The target was the single-stranded DNA-binding protein of Bifidobacterium pseudolongum.

Target sequence: MAVMDNKERKVWLSGTLSEDAIVTAGYGGRKTLRLVIKPHGADQAVEAVSHHMAMAQQVELCRPRIGNDVMLYGSIRRDDDTGKVFIDPRVIAFDAICADGDGA

Starting minibinder sequence: RKIKVLKRRENGKAKYYEVELKGRPFNVIIPLGEEDDEEEIEEILDALEEAFEGGHVLFNDNDDKVEVREFRL

Modelled complex:
Amino acid sequence: MAVMDNKERKVWLSGTLSEDAIVTAGYGGRKTLRLVIKPHGADQAVEAVSHHMAMAQQVELCRPRIGNDVMLYGSIRRDDDTGKVFIDPRVIAFDAICADGDGA
Amino acid sequence: RKIKVLKRRENGKAKYYEVELKGRPFNVIIPLGEEDDEEEIEEILDALEEAFEGGHVLFNDNDDKVEVREFRL
């Protein structure tokens, strides 16, 4: 059996949030995480969208806000409906610490 | 130069790390996928410091409105 190099292109994105992170509850109780990040060295913000519950739940707990630093590792994708490019993150890192649900 | 892992935990859905990068704390979430490659996870953690300082996105759009710089992972 040949192991195909079928991996999607993976990239790192480092930048700052242009909007507060958003988690929405969808059909069936599934959560969707949306981040808008202005990458370092770029003029335009890039959207990241994740349907991973663990990412959404952690972001709800930590509540990263506009101006927070964010690093993503993930696949570049294109939304067929809008033609816009977005990141499907494999890894999210941000400078908000979630200490037992209330790190304030 | 290596990141410092301050705290780690894991459940059936994800690995969670609190790390220190350049004296600043970060929260890292790595969802467990269909098949997790431990070598990939370690490479991700090793790359965080470089991504923090100079990360960028590579776009493959010939008419793109965004220019990014490529770096090795």

All complexes described here were modeled, and the binding outcomes drawn from them are predictions, not measurements.

The first design carried the replacement L48Q and was predicted to bind worse than the starting sequence, which served as the template. Leu48, in the binder's first helix, rested against the target's Trp12 and Met71. Glutamine reached the same pair, but its polar amide was probably a poorer match for these nonpolar side chains. Leucine was retained.

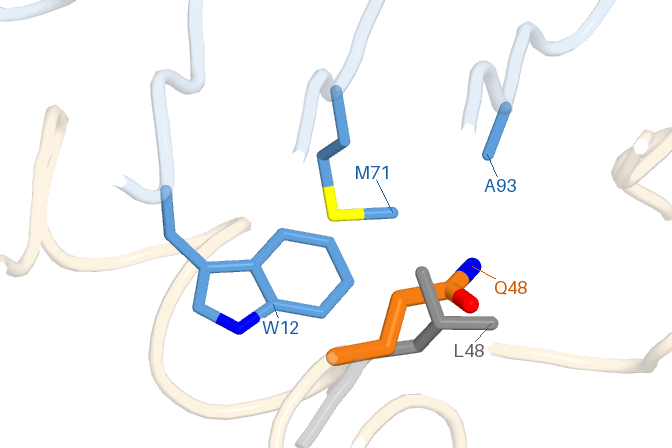
L48Q beside target Trp12, Met71 and Ala93, with the old side chain in gray, the new one in orange and target residues in blue. Dashes in these pictures mark polar contacts in a single prediction; the text follows the consensus of the predictions, so the two can differ.

With F59E, computed binding stayed about the same. Phe59, on the binder's fourth strand, had lain against target Val46, Ile76 and Val85, whereas glutamate only grazed Lys10, Val11 and Trp12. The contacts did not explain why leaving a hydrophobic patch made so little difference. The template was unchanged.

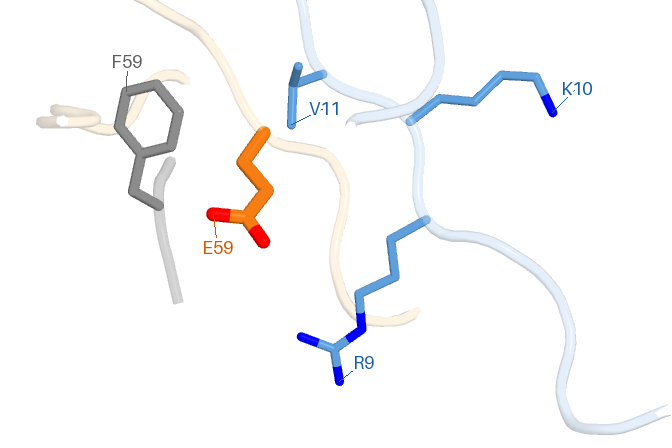
F59E near target Arg9, Lys10 and Val11, with the old binder laid onto the new pose.

At the same position, F59N was also predicted to leave binding essentially unchanged. Asparagine merely brushed target Lys10, but the binder settled differently and its Phe71 met Val46 and Ile76. A second aromatic ring may thus have stood in for the first. The template kept Phe59.

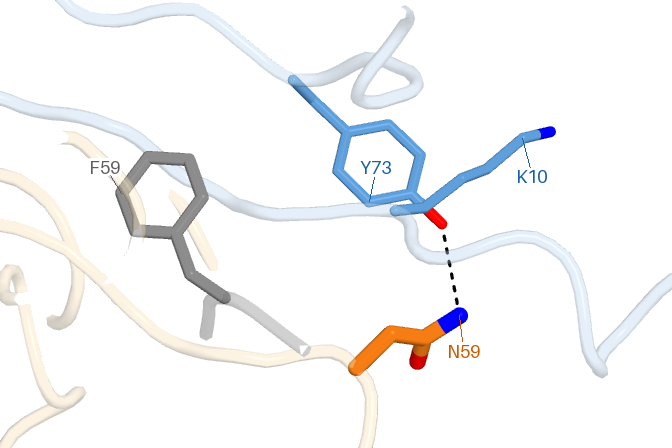
F59N with target Lys10 and Tyr73, the old binder superimposed on the new pose.

The replacement R24T was predicted to weaken binding greatly and was discarded. Arg24, on the binder's third strand, had formed salt bridges with target Asp69 and Asp95; the short, neutral threonine found no stable partner. The binder moved, its Asn27 and Ile29 lost their packing against target Phe94, and Ile29 also left Met55. The charge pairing therefore seemed to help seat the whole strand.

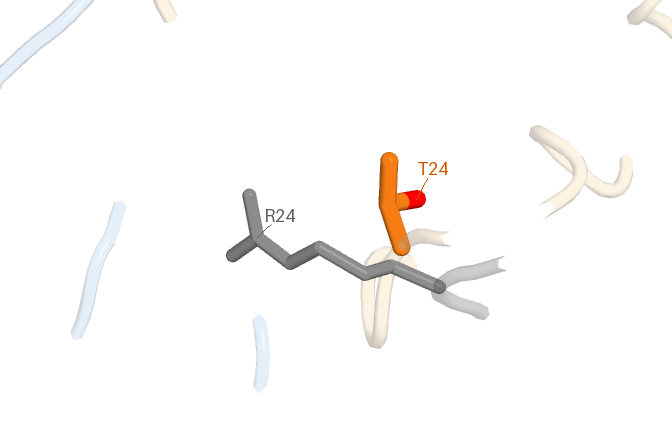
R24T, with the old binder laid onto the new pose and no target residue near enough to draw.

Computed binding went down sharply with I29L. Farther along the third strand, Ile29 had nestled among target Met55, Gln58, Ile92 and Phe94. Leucine preserved the backbone hydrogen bond to Ile92 but packed against only Gln58 and Phe94, and binder Pro31 lost its backbone hydrogen bond to target Arg90. Since the two side chains are isomers, shape was the likely cause: isoleucine branches nearer the backbone and also suits β-strands well. It stayed in the template.

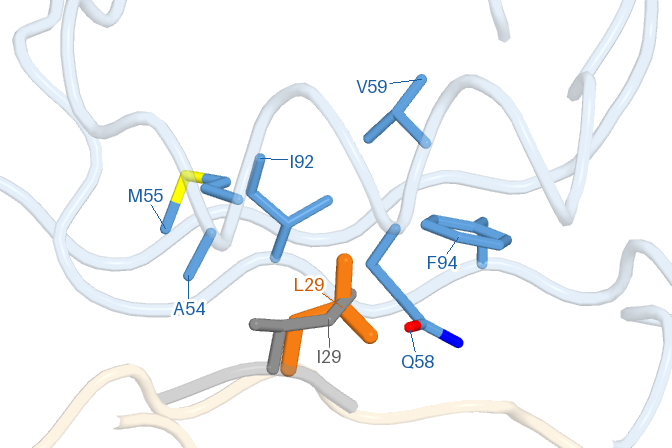
I29L among target Ala54, Met55, Gln58, Val59, Ile92 and Phe94.

A design combining Y16W, F26R and H56F was predicted to bind far worse. In the template, Tyr16 on the second strand leaned on target Gln58, Phe26 on the third covered Asp69, Met71, Phe94 and Asp95, and His56 on the fourth lightly touched Trp12, Leu13, Ser14 and His40. The variant could not be placed reliably on the target. Losing the ring at position 26 may have mattered, but the three effects were inseparable, and no replacement was kept.

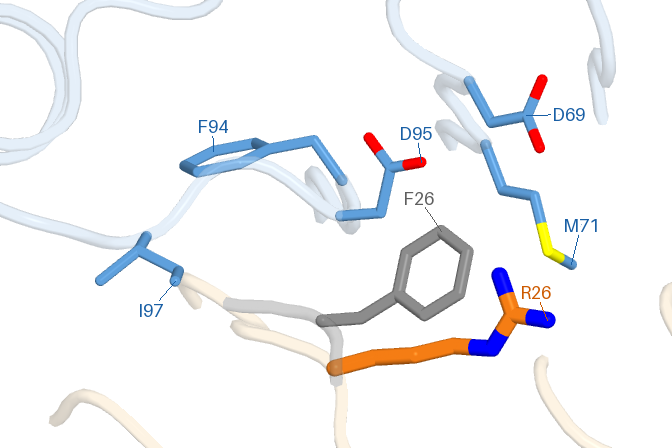
F26R with target Asp69, Met71, Phe94, Asp95 and Ile97.

On its own, I30Y was predicted to diminish binding severely. The binder's Ile30 had sat against target Val91, just past the stretch where the two backbones paired. No trustworthy complex emerged with tyrosine, so its contacts were unknown, though the larger ring may have crowded this junction. The design was set aside.

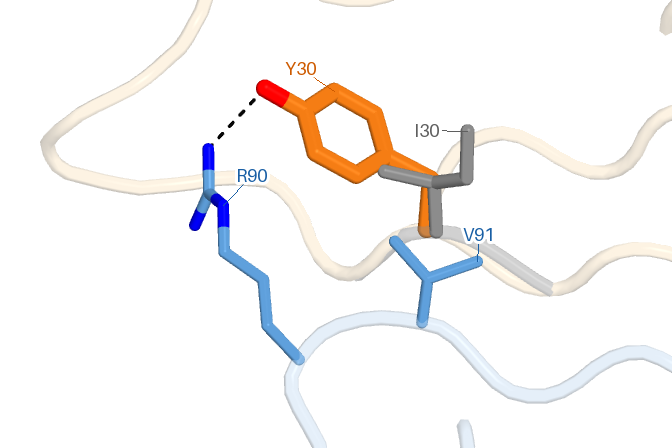
I30Y next to target Arg90 and Val91.

For V28W, computed binding likewise fell steeply. Val28 faced target Ala93 and lay between binder Asn27 and Ile29, which made backbone hydrogen bonds to Phe94 and Ile92. The variant's placement was again uncertain. Tryptophan was plausibly too bulky to let the strands approach so closely, and valine remained.

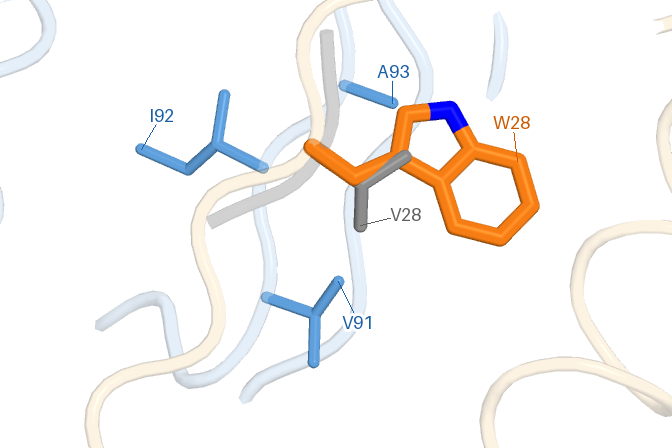
V28W opposite target Val91, Ile92 and Ala93.

Together, R24L, H56N and F71Y were predicted to weaken binding substantially. Leucine could not reproduce the salt bridges of Arg24, while the binder's His56 had made only glancing contacts and its loop residue Phe71 no persistent ones. The result agreed with that of R24T, but with three replacements and no dependable model, the cause remained open. The template stood.

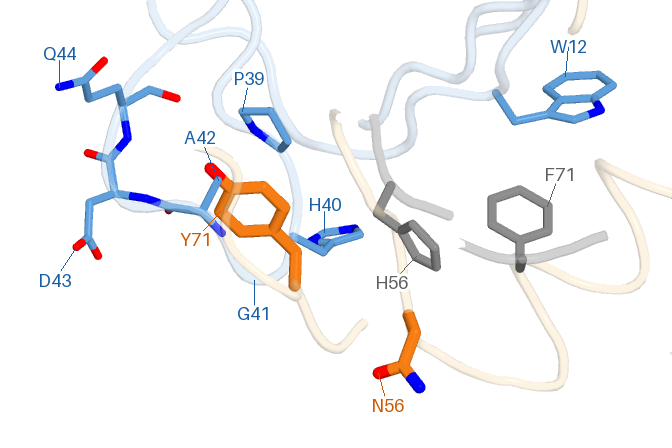
F71Y and H56N with target Trp12 and Pro39 through Gln44, the variant laid onto the earlier design's pose.

The design bearing E18A, R24E and F26Y was predicted to bind much worse and was not adopted. Binder position 18, on the second strand, had no lasting target contact before or after. Tyr26 kept the neighbors of phenylalanine and added a hydrogen bond to target Asp69. Glu24, however, lost both salt bridges and brought a negative charge to an acidic region, which made it the likeliest cause, although it was not tested alone.

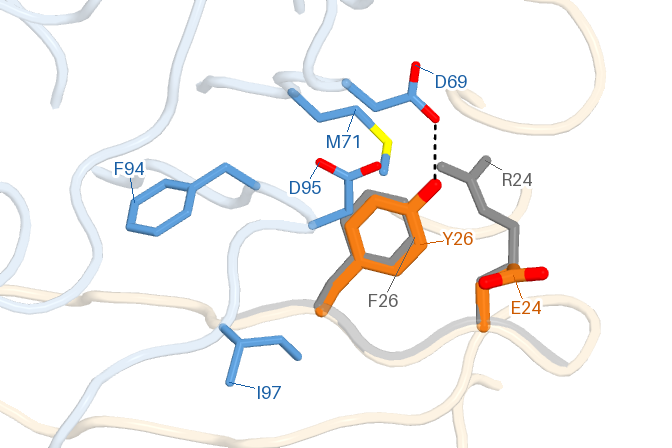
F26Y and R24E with target Asp69, Met71, Phe94, Asp95 and Ile97.

The combination of K13E, H56W and V66Y was predicted to boost binding. Binder position 13, in a loop, had skimmed target Ala54 and Gln57 and now skimmed only Ala54. Trp56 turned the light contacts of histidine into packing against target Leu13 and Pro39. On the fifth strand, where Val66 had made no consistent contact, tyrosine lay against target Ala42, Gln44 and Val46 and hydrogen-bonded to the Gln44 backbone. The larger rings may have extended the interface, but this design could not apportion the credit. It became the template with all three replacements.

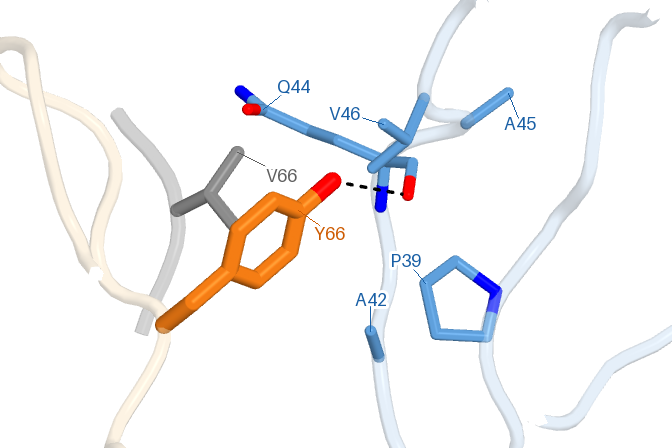
V66Y with target Pro39, Ala42, Gln44, Ala45 and Val46.

Relative to this template, R24Q was predicted to diminish binding. Glutamine still reached target Asp69 and Asp95, but through neutral hydrogen bonds in place of salt bridges. The binder shifted, and its Tyr66 lost both the Ala42 contact and the hydrogen bond to Gln44. Hydrogen bonding apparently could not fully substitute for positive charge, so arginine was kept.

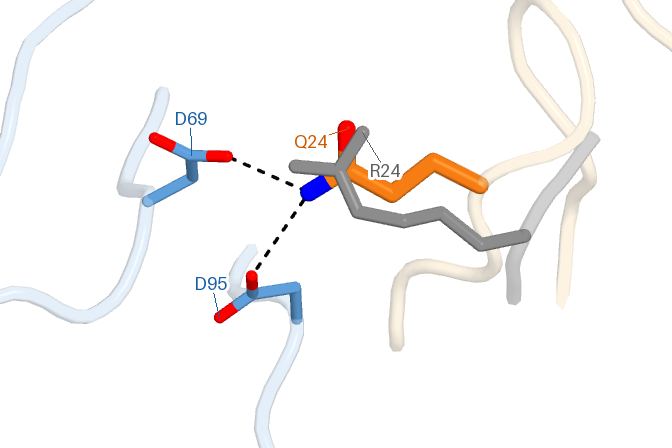
R24Q facing target Asp69 and Asp95.

Computed binding hardly changed with the reversion W56H. Histidine made only faint contact with target Leu13, Pro39 and their neighbors, and binder Tyr66 again lost its Ala42 contact and Gln44 hydrogen bond. The earlier gain thus seemed to depend little on tryptophan, leaving K13E, V66Y or both as its probable source. The template continued with Trp56.

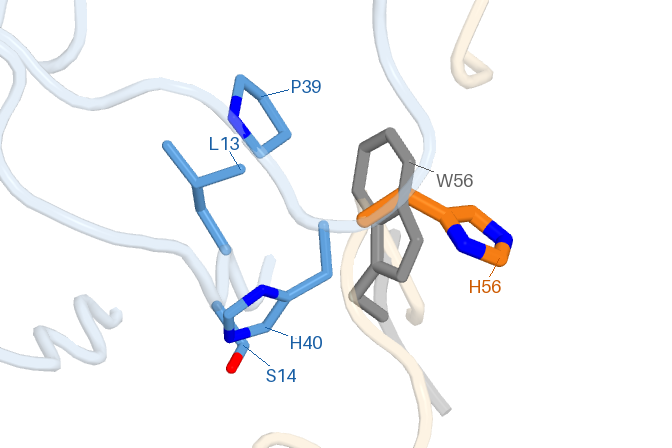
W56H with target Leu13, Ser14, Pro39 and His40, the old binder overlaid on the new pose.

The R8Q design was predicted to bind about as well as the template. Neither arginine nor glutamine at this position on the binder's first strand engaged the target steadily, which probably explained the tolerance. A few contacts elsewhere came and went, and the replacement was not carried forward.

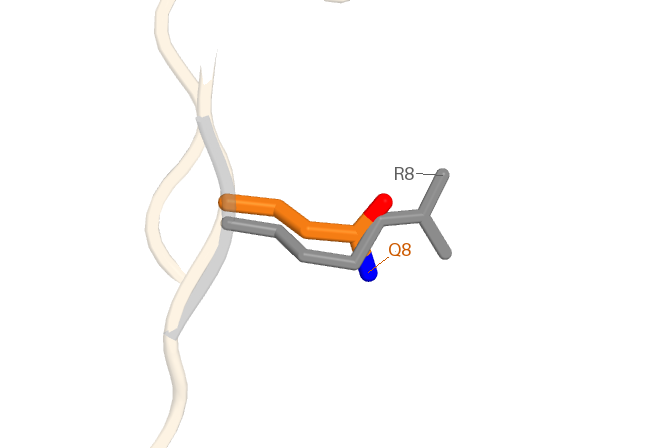
R8Q, with no target residue close enough to be shown.

When E13H, Y16S and I30V were introduced together, computed binding went down markedly. His13 grazed target Ala54 as glutamate had, Ser16 scarcely reached the Gln58 that tyrosine had leaned on, and Val30 still met Val91. The binder was displaced, and its Ile29 no longer packed against target Ala54 or Ile92. The two smaller side chains may have undermined the support around Ile29, although no replacement was isolated. All three were dropped.

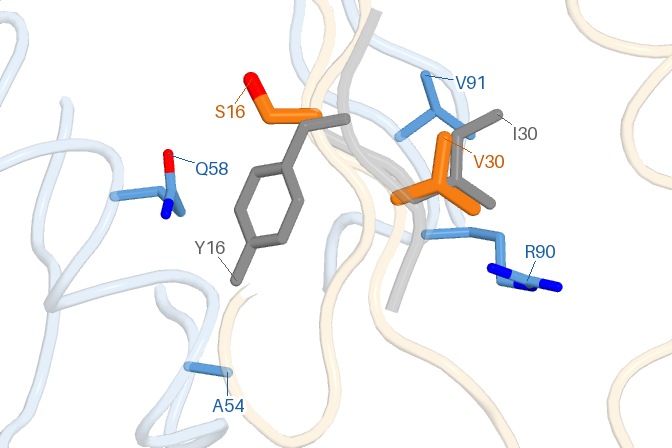
I30V and Y16S with target Ala54, Gln58, Arg90 and Val91.

The replacement A51Y was predicted to strengthen binding. Ala51, at the end of the binder's first helix, had touched target Trp12, and tyrosine presumably covered more of that indole ring. The backbone at position 51 hydrogen-bonded to target Ser14, as it had in the starting design, and binder Gly54 gained a similar bond. Glu34 of the binder came against target Arg90, while some contacts of Phe59, Asp61 and Tyr66 disappeared. This design became the template.

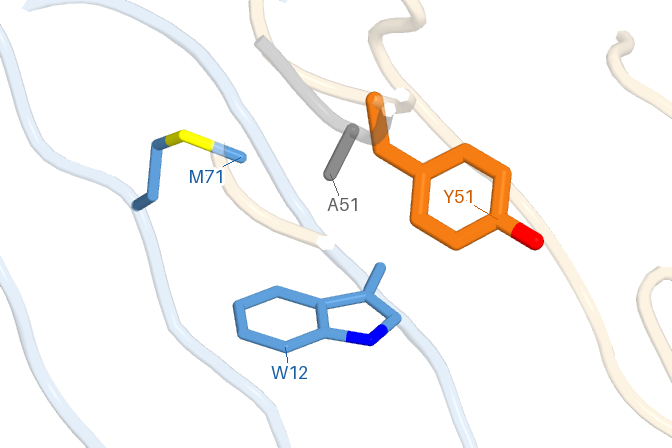
A51Y beside target Trp12 and Met71.

The best design overall thus carried K13E, A51Y, H56W and V66Y. It was predicted to bind better than the starting minibinder, with a confidently modeled interface.

Final sequence: RKIKVLKRRENGEAKYYEVELKGRPFNVIIPLGEEDDEEEIEEILDALEEYFEGGWVLFNDNDDKYEVREFRL

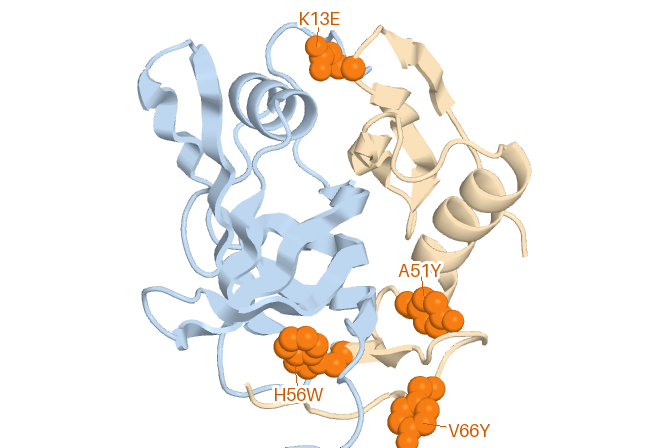
The whole final complex, with the target in pale blue, the binder in pale orange and side chains that differ from the start as orange spheres.

Overall, the predictions favored a binder whose third strand paired with target Ile92 and Phe94 through compact, β-branched side chains: Val28 opposite Ala93, Ile29 among Met55, Gln58, Ile92 and Phe94, and Ile30 against Val91. They also favored a long, positively charged side chain at binder position 24 for target Asp69 and Asp95. Around target Trp12 and Met71 they preferred hydrophobic or aromatic cover from Leu48 and Tyr51.

Support for the binder's Tyr16, Phe26, Glu13 and Tyr66 came only from combined replacements, and Tyr66 had no firm target contact in the final model. Binder positions 8, 56 and 59 tolerated the single replacements tried. The changes to avoid, according to the predictions, were loss of the positive charge at position 24, bulky rings at 28 or 30, even a modest change of shape at 29, and a polar side chain at 48.